Client: Which surface of the target does this antibody cover?

Consultant: The target is a carrier domain-containing protein from Candidatus Woesebacteria. The antibody Fv covers a loop, its neighboring helices and the acidic C-terminal tail. All structures and outcomes here are computed, not measured.

Client: The target sequence is: MLQKKPELNQKILSMLANQLGIESDDITTDDSFAQDLHMSSIDLADFAHTLEDTGFAITPEDISKFATVGELTEFLTMDDGV

The starting antibody, numbered sequentially along each chain, is: VH: EVQLLESGGGLVQPGGSLRLSCAASGFTISTSYMSWVRQAPGKGLEWVSTIIVKLDSTYDAESVKGRFTISRDNSKNTLYLQMNSLRAEDTAVYYCAKMQFYAGGSSPPEPNLPWGQGTLVTVSS VL: QSALTQPRSVSGSPGQSVTISCTGTRSDVGGFKYVSWYQQHPGKAPKVIIYDVSRRPSGVPDRFSGSKSGNTASLTISGLQAEDEADYYCSAYSSVTLLFGGGTKVTVL

The two are predicted to dock like this:
Amino acid sequence: MLQKKPELNQKILSMLANQLGIESDDITTDDSFAQDLHMSSIDLADFAHTLEDTGFAITPEDISKFATVGELTEFLTMDDGV
Amino acid sequence: EVQLLESGGGLVQPGGSLRLSCAASGFTISTSYMSWVRQAPGKGLEWVSTIIVKLDSTYDAESVKGRFTISRDNSKNTLYLQMNSLRAEDTAVYYCAKMQFYAGGSSPPEPNLPWGQGTLVTVSS
Amino acid sequence: QSALTQPRSVSGSPGQSVTISCTGTRSDVGGFKYVSWYQQHPGKAPKVIIYDVSRRPSGVPDRFSGSKSGNTASLTISGLQAEDEADYYCSAYSSVTLLFGGGTKVTVL
């Protein structure tokens, strides 16, 4: 069972909103990176670098495996089983 | 308590192959980042390979890329390292490790992850 | 392959303090938020003595302390004791890889 961390989720959404030039309240977990947020593969790779700089362990290659915001945030905030 | 137990080391000739295992207990590897780290006799610690288990994504050190393959069996809660084309410089004690990643700004959990005792691989004629 | 720079050795007399530096680069200074220090006695597996730059796991004596300034993390052992004679490694995460320093041998005189 994965446990969400509301502070981490909000930090991730704020970083994404800042890159997109929108408010974090305008992003929902069901939003598709490509279809709803209109992010290119380059935009998504840039977001992966921003996440890495903040200390998240995610690569530009792996971030492309997530279609929606919720998929990414659930992965980045999952418990490590300990 | 968390435990990691490496096995499968031994003596092997150059060019040979060996498969290491790491049995995990006290946590599930399916949501973990797992790594192999090695230490040659009298030398420092060297990262070998990482698997992001949930994504099935693997990353290898340049010195082993193409020769070593990290993998796992989630049902057995076990990590593996397939080592092929072994060379003398691969001689080392091999440790498995659970990496602790968490988002910036949060307090991390207290680690209570001892490394295992390791398994010795000797590559010699 | 030492991605992080440590002194090869430091020494001190019982009761003194020693400090071990661990210097990285700009790209991993941001990653230094998750710096760990490992102690390794001869013939033994490494043991975490500091995590998250400055925190101690339960059971580690409070004479071990960690800090960071700029691109450099530091481990300080105060009240040096004979059992502190060991090799010490810093590590940091760089995305999905684990970086290690070359190790520092602490000698108790």

What about threonine in place of heavy-chain Gln100, arginine in place of Phe101 and asparagine in place of Glu110?

Consultant: Gln100 grazes target Asp80, Phe101 rests on target Ala57, and Glu110 has no lasting contact. The variant scores above the start and becomes the baseline. Arg101 forms a salt bridge with target Asp80, hydrogen-bonds to the Ala57 and Phe75 backbones, and lies against Leu76 and Met78. Heavy-chain Tyr102 also gains contacts. A long, positive side chain plausibly suits the acidic tail, though the substitutions share the credit.

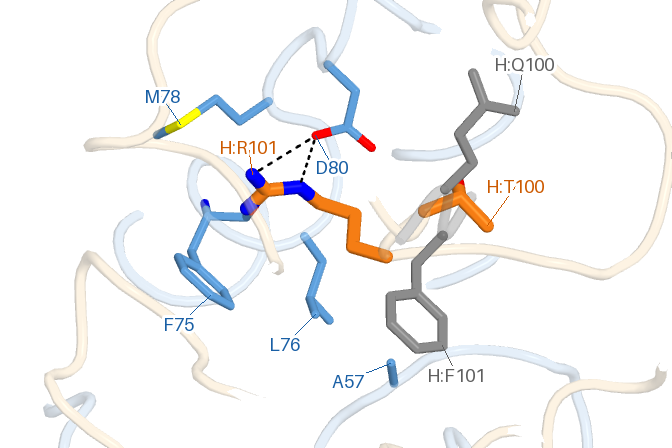
Arginine in place of heavy-chain Phe101 and threonine in place of Gln100 near target Ala57 and Asp80, with old side chains gray, new ones orange and target residues blue. The close-ups each come from a single predicted structure, whose polar contacts are dashed; the text follows the consensus of the predictions, so the two can differ.

Client: And valine in place of heavy-chain Leu55, arginine in place of Lys98 and proline in place of Tyr102?

Consultant: Leu55 touches target Asp62, Phe66 and Phe75; Lys98 holds Asp80; Tyr102 covers Leu8, Thr54, Gly55 and Phe56. This scores far below the baseline, with no reliable placement. Shrinking two nonpolar contacts may be responsible.

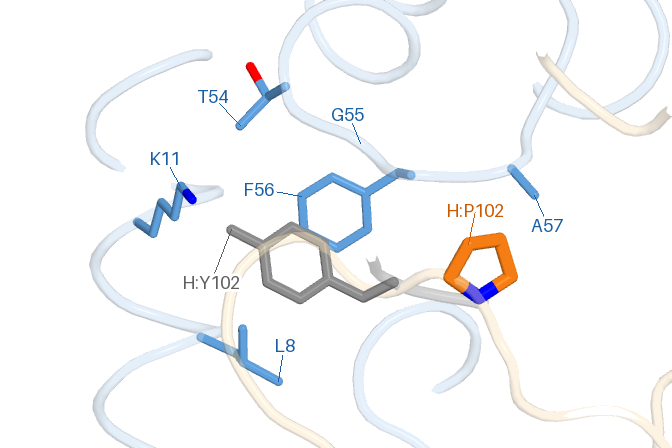
Proline in place of heavy-chain Tyr102, near target Leu8 and Phe56.

Client: What about leucine in place of heavy-chain Ala103?

Consultant: Ala103 makes a backbone hydrogen bond with target Gly55. Leucine is predicted to destabilize the complex. That bond survives, so the contacts leave the decline unexplained.

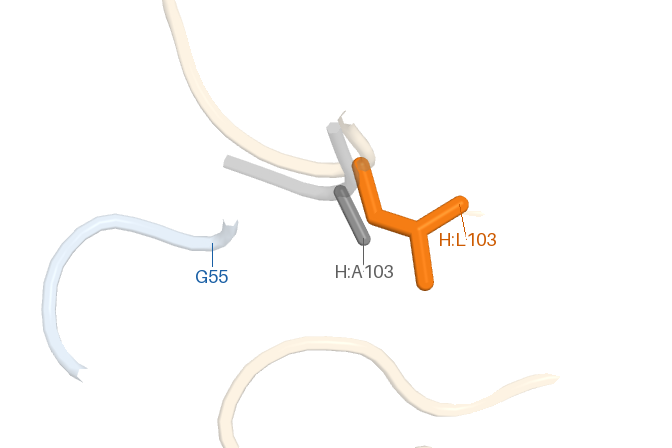
Leucine in place of heavy-chain Ala103, beside target Gly55.

Client: Valine in place of heavy-chain Thr100?

Consultant: Thr100 only brushes target Ala57 and Asp80. Valine scores above the baseline and is carried forward. Contacts are unchanged; exchanging a hydroxyl for a methyl may help the loop pack internally.

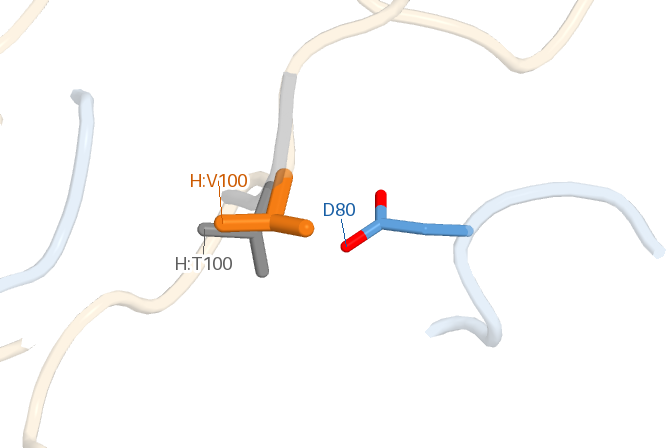
Valine in place of heavy-chain Thr100, near target Asp80.

Client: Tyrosine in place of heavy-chain Phe27, isoleucine in place of Tyr59 and serine in place of Tyr102?

Consultant: Phe27 skims the target's tail, Tyr59 hydrogen-bonds to target Thr59 and Asp62, and Tyr102 covers the Leu8 and Phe56 patch. The score falls far below the baseline, and no dependable pose emerges. Isoleucine lacks a hydroxyl and serine lacks a ring; either loss could matter.

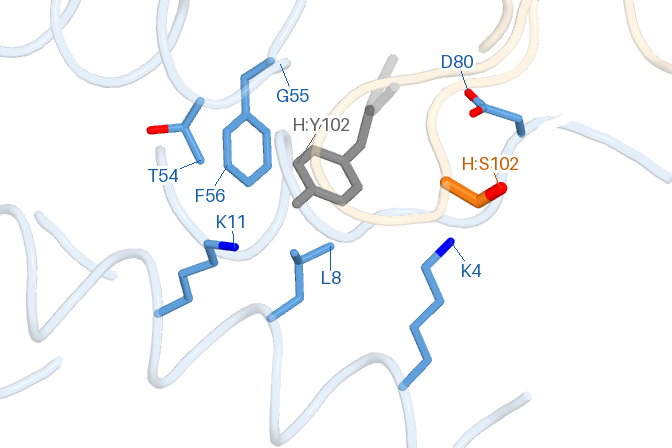
Serine in place of heavy-chain Tyr102, overlaid on the earlier pose near target Leu8 and Phe56.

Client: How about asparagine in place of heavy-chain Arg101, arginine in place of heavy-chain Ser107 and isoleucine in place of light-chain Val96?

Consultant: Arg101 links target Ala57 to the tail, Ser107 hydrogen-bonds to target Lys4, and Val96 rests on Ala57 and Thr59. Together they are predicted to destabilize the complex greatly. Asn101 touches only target Asp80, and Ile96 just grazes Thr59. Arg107 pairs with target Asp79, but that apparently cannot replace Arg101's network.

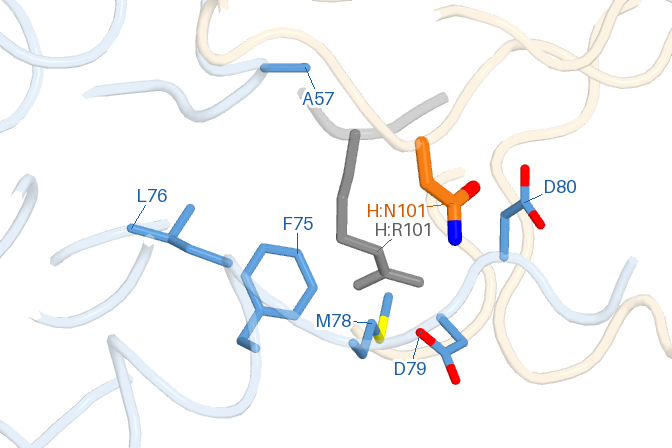
Asparagine in place of heavy-chain Arg101, near target Ala57, Met78 and Asp80.

Client: Glutamine in place of light-chain Tyr93 and lysine in place of Ser94?

Consultant: Neither original residue touches the target consistently. The pair is predicted to stabilize the complex and joins the baseline. Gln93 brushes target Ala57 and Lys94 makes no stable contact, so the contacts offer little explanation.

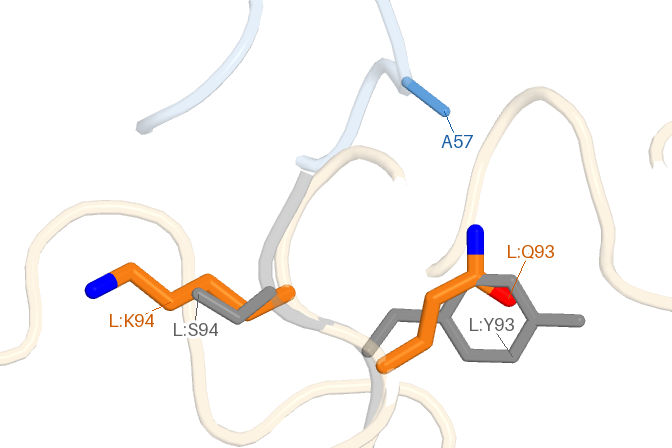
Glutamine in place of light-chain Tyr93 and lysine in place of Ser94, near target Ala57.

Client: Lysine in place of heavy-chain Thr31 and tryptophan in place of Pro108?

Consultant: Thr31 sits against target Met78, and Pro108 against Leu2 and Lys4. The variant scores level with the baseline, which stays. Lys31 skims target Asp79 and Asp80, while Trp108 finds no regular partner, suggesting that these edge contacts are dispensable.

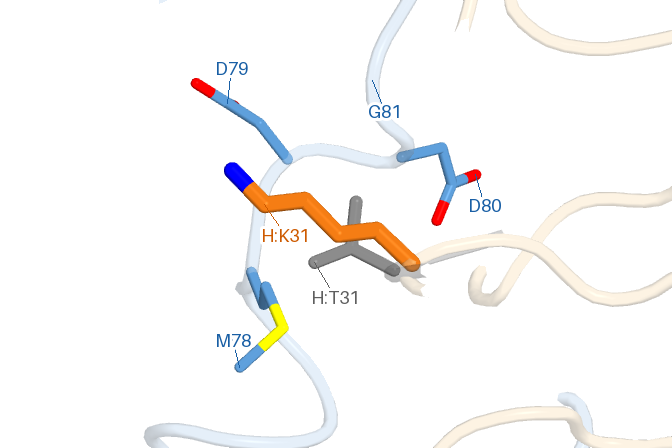
Lysine in place of heavy-chain Thr31, near target Met78, Asp79 and Asp80.

Client: Arginine in place of heavy-chain Ser57 and serine in place of Tyr102?

Consultant: Ser57 hydrogen-bonds to target Asp62 and Lys65, and Tyr102 spans Leu8 and Thr54 through Phe56. This variant scores far below the baseline. Arg57 gains a salt bridge to target Asp62, but Ser102 reaches only Phe56. Losing the ring's coverage probably hurts, as might putting a positive charge beside target Lys65.

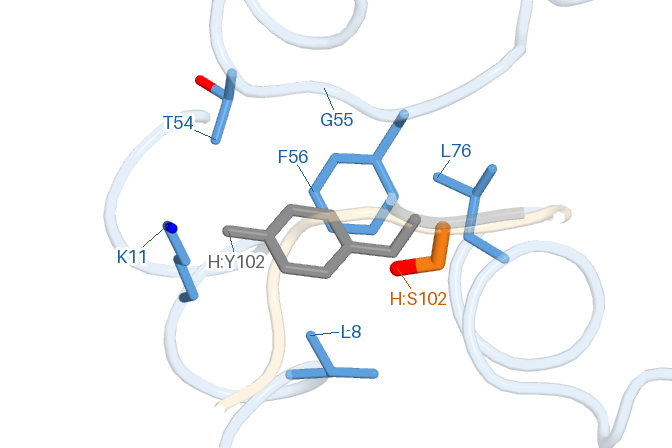
Serine in place of heavy-chain Tyr102, near target Leu8, Thr54 and Phe56.

Client: Lysine in place of heavy-chain Ser57, asparagine in place of heavy-chain Tyr102 and arginine in place of light-chain Lys33?

Consultant: Ser57 and Tyr102 hold those same sites, and Lys33 lies against target Thr54 and Gly55. Strong destabilization is predicted, with no trustworthy pose. The same two explanations could apply, though Arg33 may contribute.

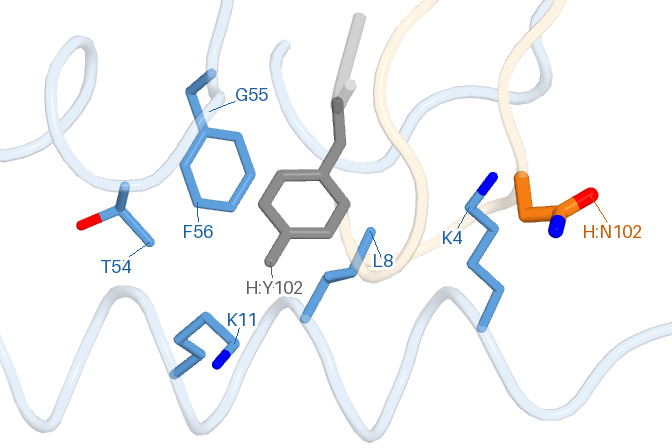
Asparagine in place of heavy-chain Tyr102, overlaid on the earlier pose near target Leu8 and Phe56.

Client: Asparagine in place of heavy-chain Ser57, tryptophan in place of heavy-chain Tyr102 and glutamine in place of light-chain Ser95?

Consultant: Ser95 hydrogen-bonds to target Glu52, and the other two sit as before. The combination scores far below the baseline. Asn57 and Gln95 preserve the hydrogen bonds, but Trp102 misses target Leu8 and Thr54. Tyrosine's particular shape may matter beyond its being aromatic, although it is never changed alone.

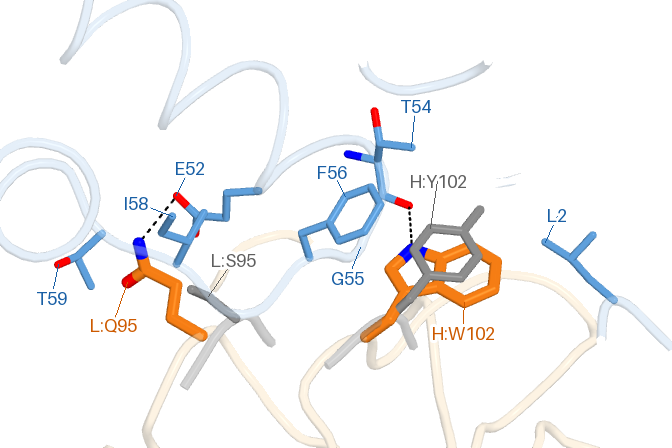
Tryptophan in place of heavy-chain Tyr102 and glutamine in place of light-chain Ser95, near target Glu52, Gly55 and Phe56.

Client: Threonine in place of light-chain Ser95, by itself?

Consultant: Ser95 nestles against target Glu52, its hydrogen-bond partner. Threonine is predicted to destabilize the complex severely. It keeps that bond and meets target Ala57 and Ile58, but the pose shifts, and heavy-chain Arg101 loses its salt bridge and its bond to Ala57. There seems to be little room for a larger side chain.

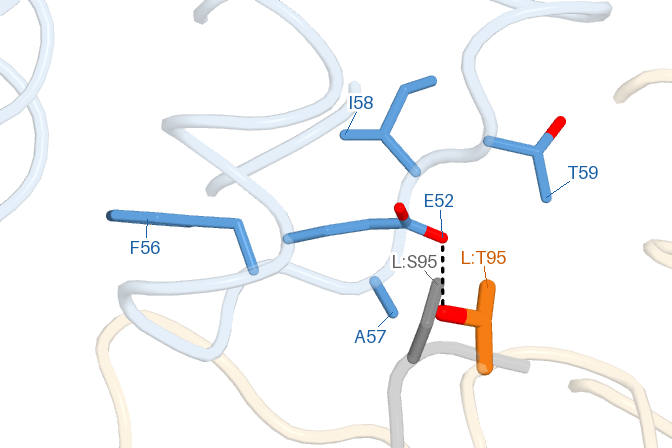
Threonine in place of light-chain Ser95, near target Glu52, Ala57 and Ile58.

Client: Proline in place of heavy-chain Leu55 and threonine in place of Ser57?

Consultant: Leu55 contacts target Asp62, Phe66 and Phe75, while Ser57 bonds to Asp62 and Lys65. The pair scores far below the baseline. In a different pose, Pro55 retains only target Phe66 and Thr57 merely grazes Lys65. Both the nonpolar fit and the hydrogen bonds probably suffer.

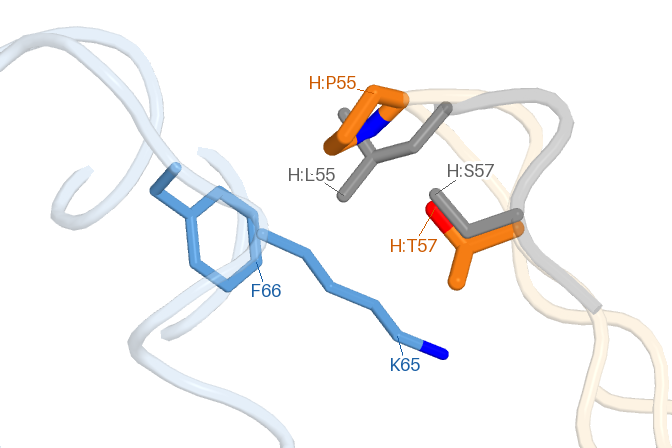
Proline in place of heavy-chain Leu55 and threonine in place of Ser57 near target Lys65 and Phe66, with the old binder overlaid on the new pose.

Client: Tyrosine in place of heavy-chain Leu55, arginine in place of light-chain Lys33 and aspartate in place of light-chain Val96?

Consultant: Leu55 meets the target's Phe66 and Phe75, Lys33 its Thr54 and Gly55, and Val96 its Ala57 and Thr59. Here the score lands far below the baseline, and the placement is uncertain. Tyrosine may fit leucine's space poorly, and aspartate would put charge on a largely nonpolar contact.

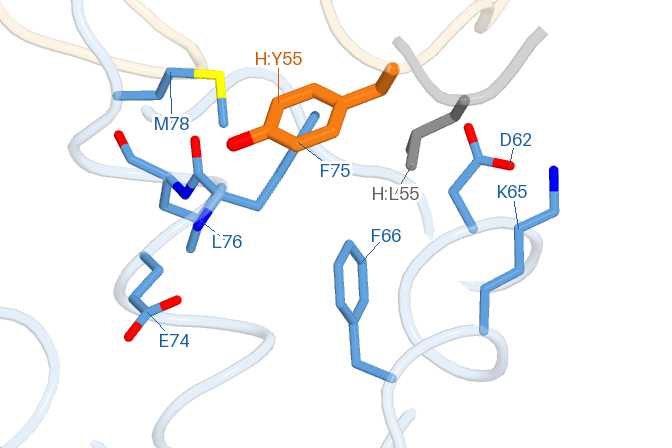
Tyrosine in place of heavy-chain Leu55, overlaid on the earlier pose near target Phe66 and Phe75.

Client: Phenylalanine in place of heavy-chain Ser107?

Consultant: Ser107 now only skims target Gln3, Lys4 and Glu7. Predicted stability is about unchanged, so serine stays. The ring settles against target Lys4 and Leu8, but heavy-chain Pro108 and light-chain Lys33 lose contacts, perhaps cancelling the gain.

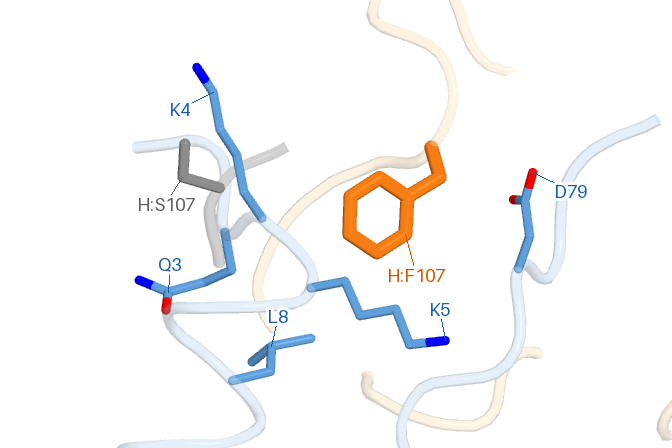
Phenylalanine in place of heavy-chain Ser107 near target Lys4 and Leu8, with the old binder overlaid on the new pose.

Client: Glycine in place of heavy-chain Ser107?

Consultant: That removes the side chain skimming the same helix. It scores alongside the baseline and is not adopted. Gly107 just brushes target Glu7, suggesting a tolerant edge position.

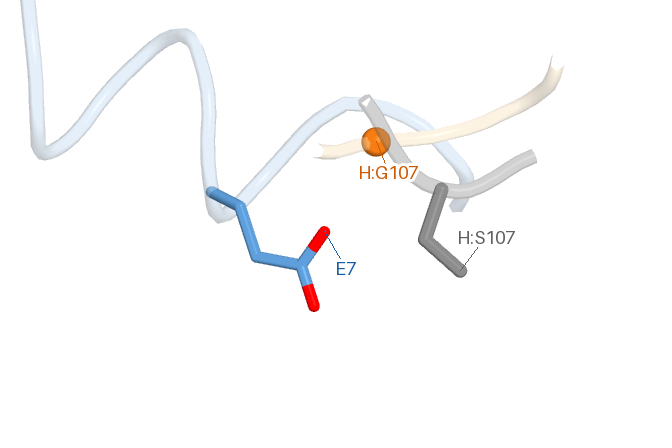
Glycine in place of heavy-chain Ser107, near target Glu7.

Client: Which design comes out best?

Consultant: The one with heavy-chain Val100, Arg101 and Asn110 and light-chain Gln93 and Lys94. It scores far above the start, with a confidently predicted interface.

Its sequence is: VH: EVQLLESGGGLVQPGGSLRLSCAASGFTISTSYMSWVRQAPGKGLEWVSTIIVKLDSTYDAESVKGRFTISRDNSKNTLYLQMNSLRAEDTAVYYCAKMVRYAGGSSPPNPNLPWGQGTLVTVSS VL: QSALTQPRSVSGSPGQSVTISCTGTRSDVGGFKYVSWYQQHPGKAPKVIIYDVSRRPSGVPDRFSGSKSGNTASLTISGLQAEDEADYYCSAQKSVTLLFGGGTKVTVL

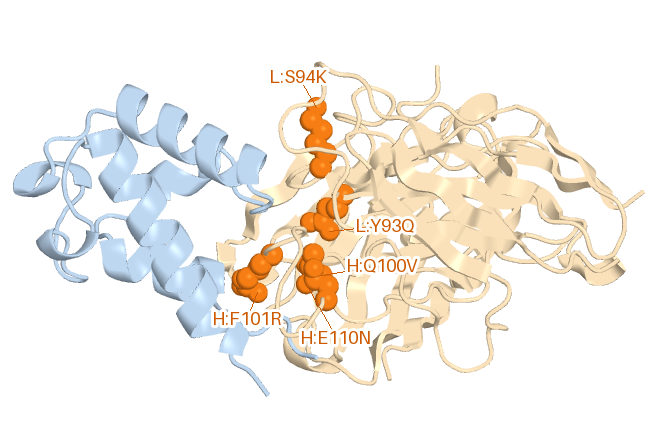
The whole final complex, with the target pale blue, the binder pale orange and side chains that differ from the start as orange spheres.

Client: So what does this target want from a binder?

Consultant: In the heavy chain, the predictions favor a long, positive Arg101 reaching target Asp80, Tyr102 covering target Leu8 and Phe56, and Leu55 against target Phe66 and Phe75. They also favor keeping Ser57 and Tyr59 as hydrogen-bond partners for target Asp62, and Lys98 by the tail. All of that rests on combined substitutions. Single substitutions support valine over threonine at heavy-chain 100, alanine over leucine at heavy-chain 103, and serine over threonine at light-chain 95, facing target Glu52. Heavy-chain 31, 107 and 108 look tolerant, and light-chain 96 is probably best left as valine. The predictions argue against replacing Tyr102, crowding the small residues, or trading Arg101's network for a salt bridge elsewhere.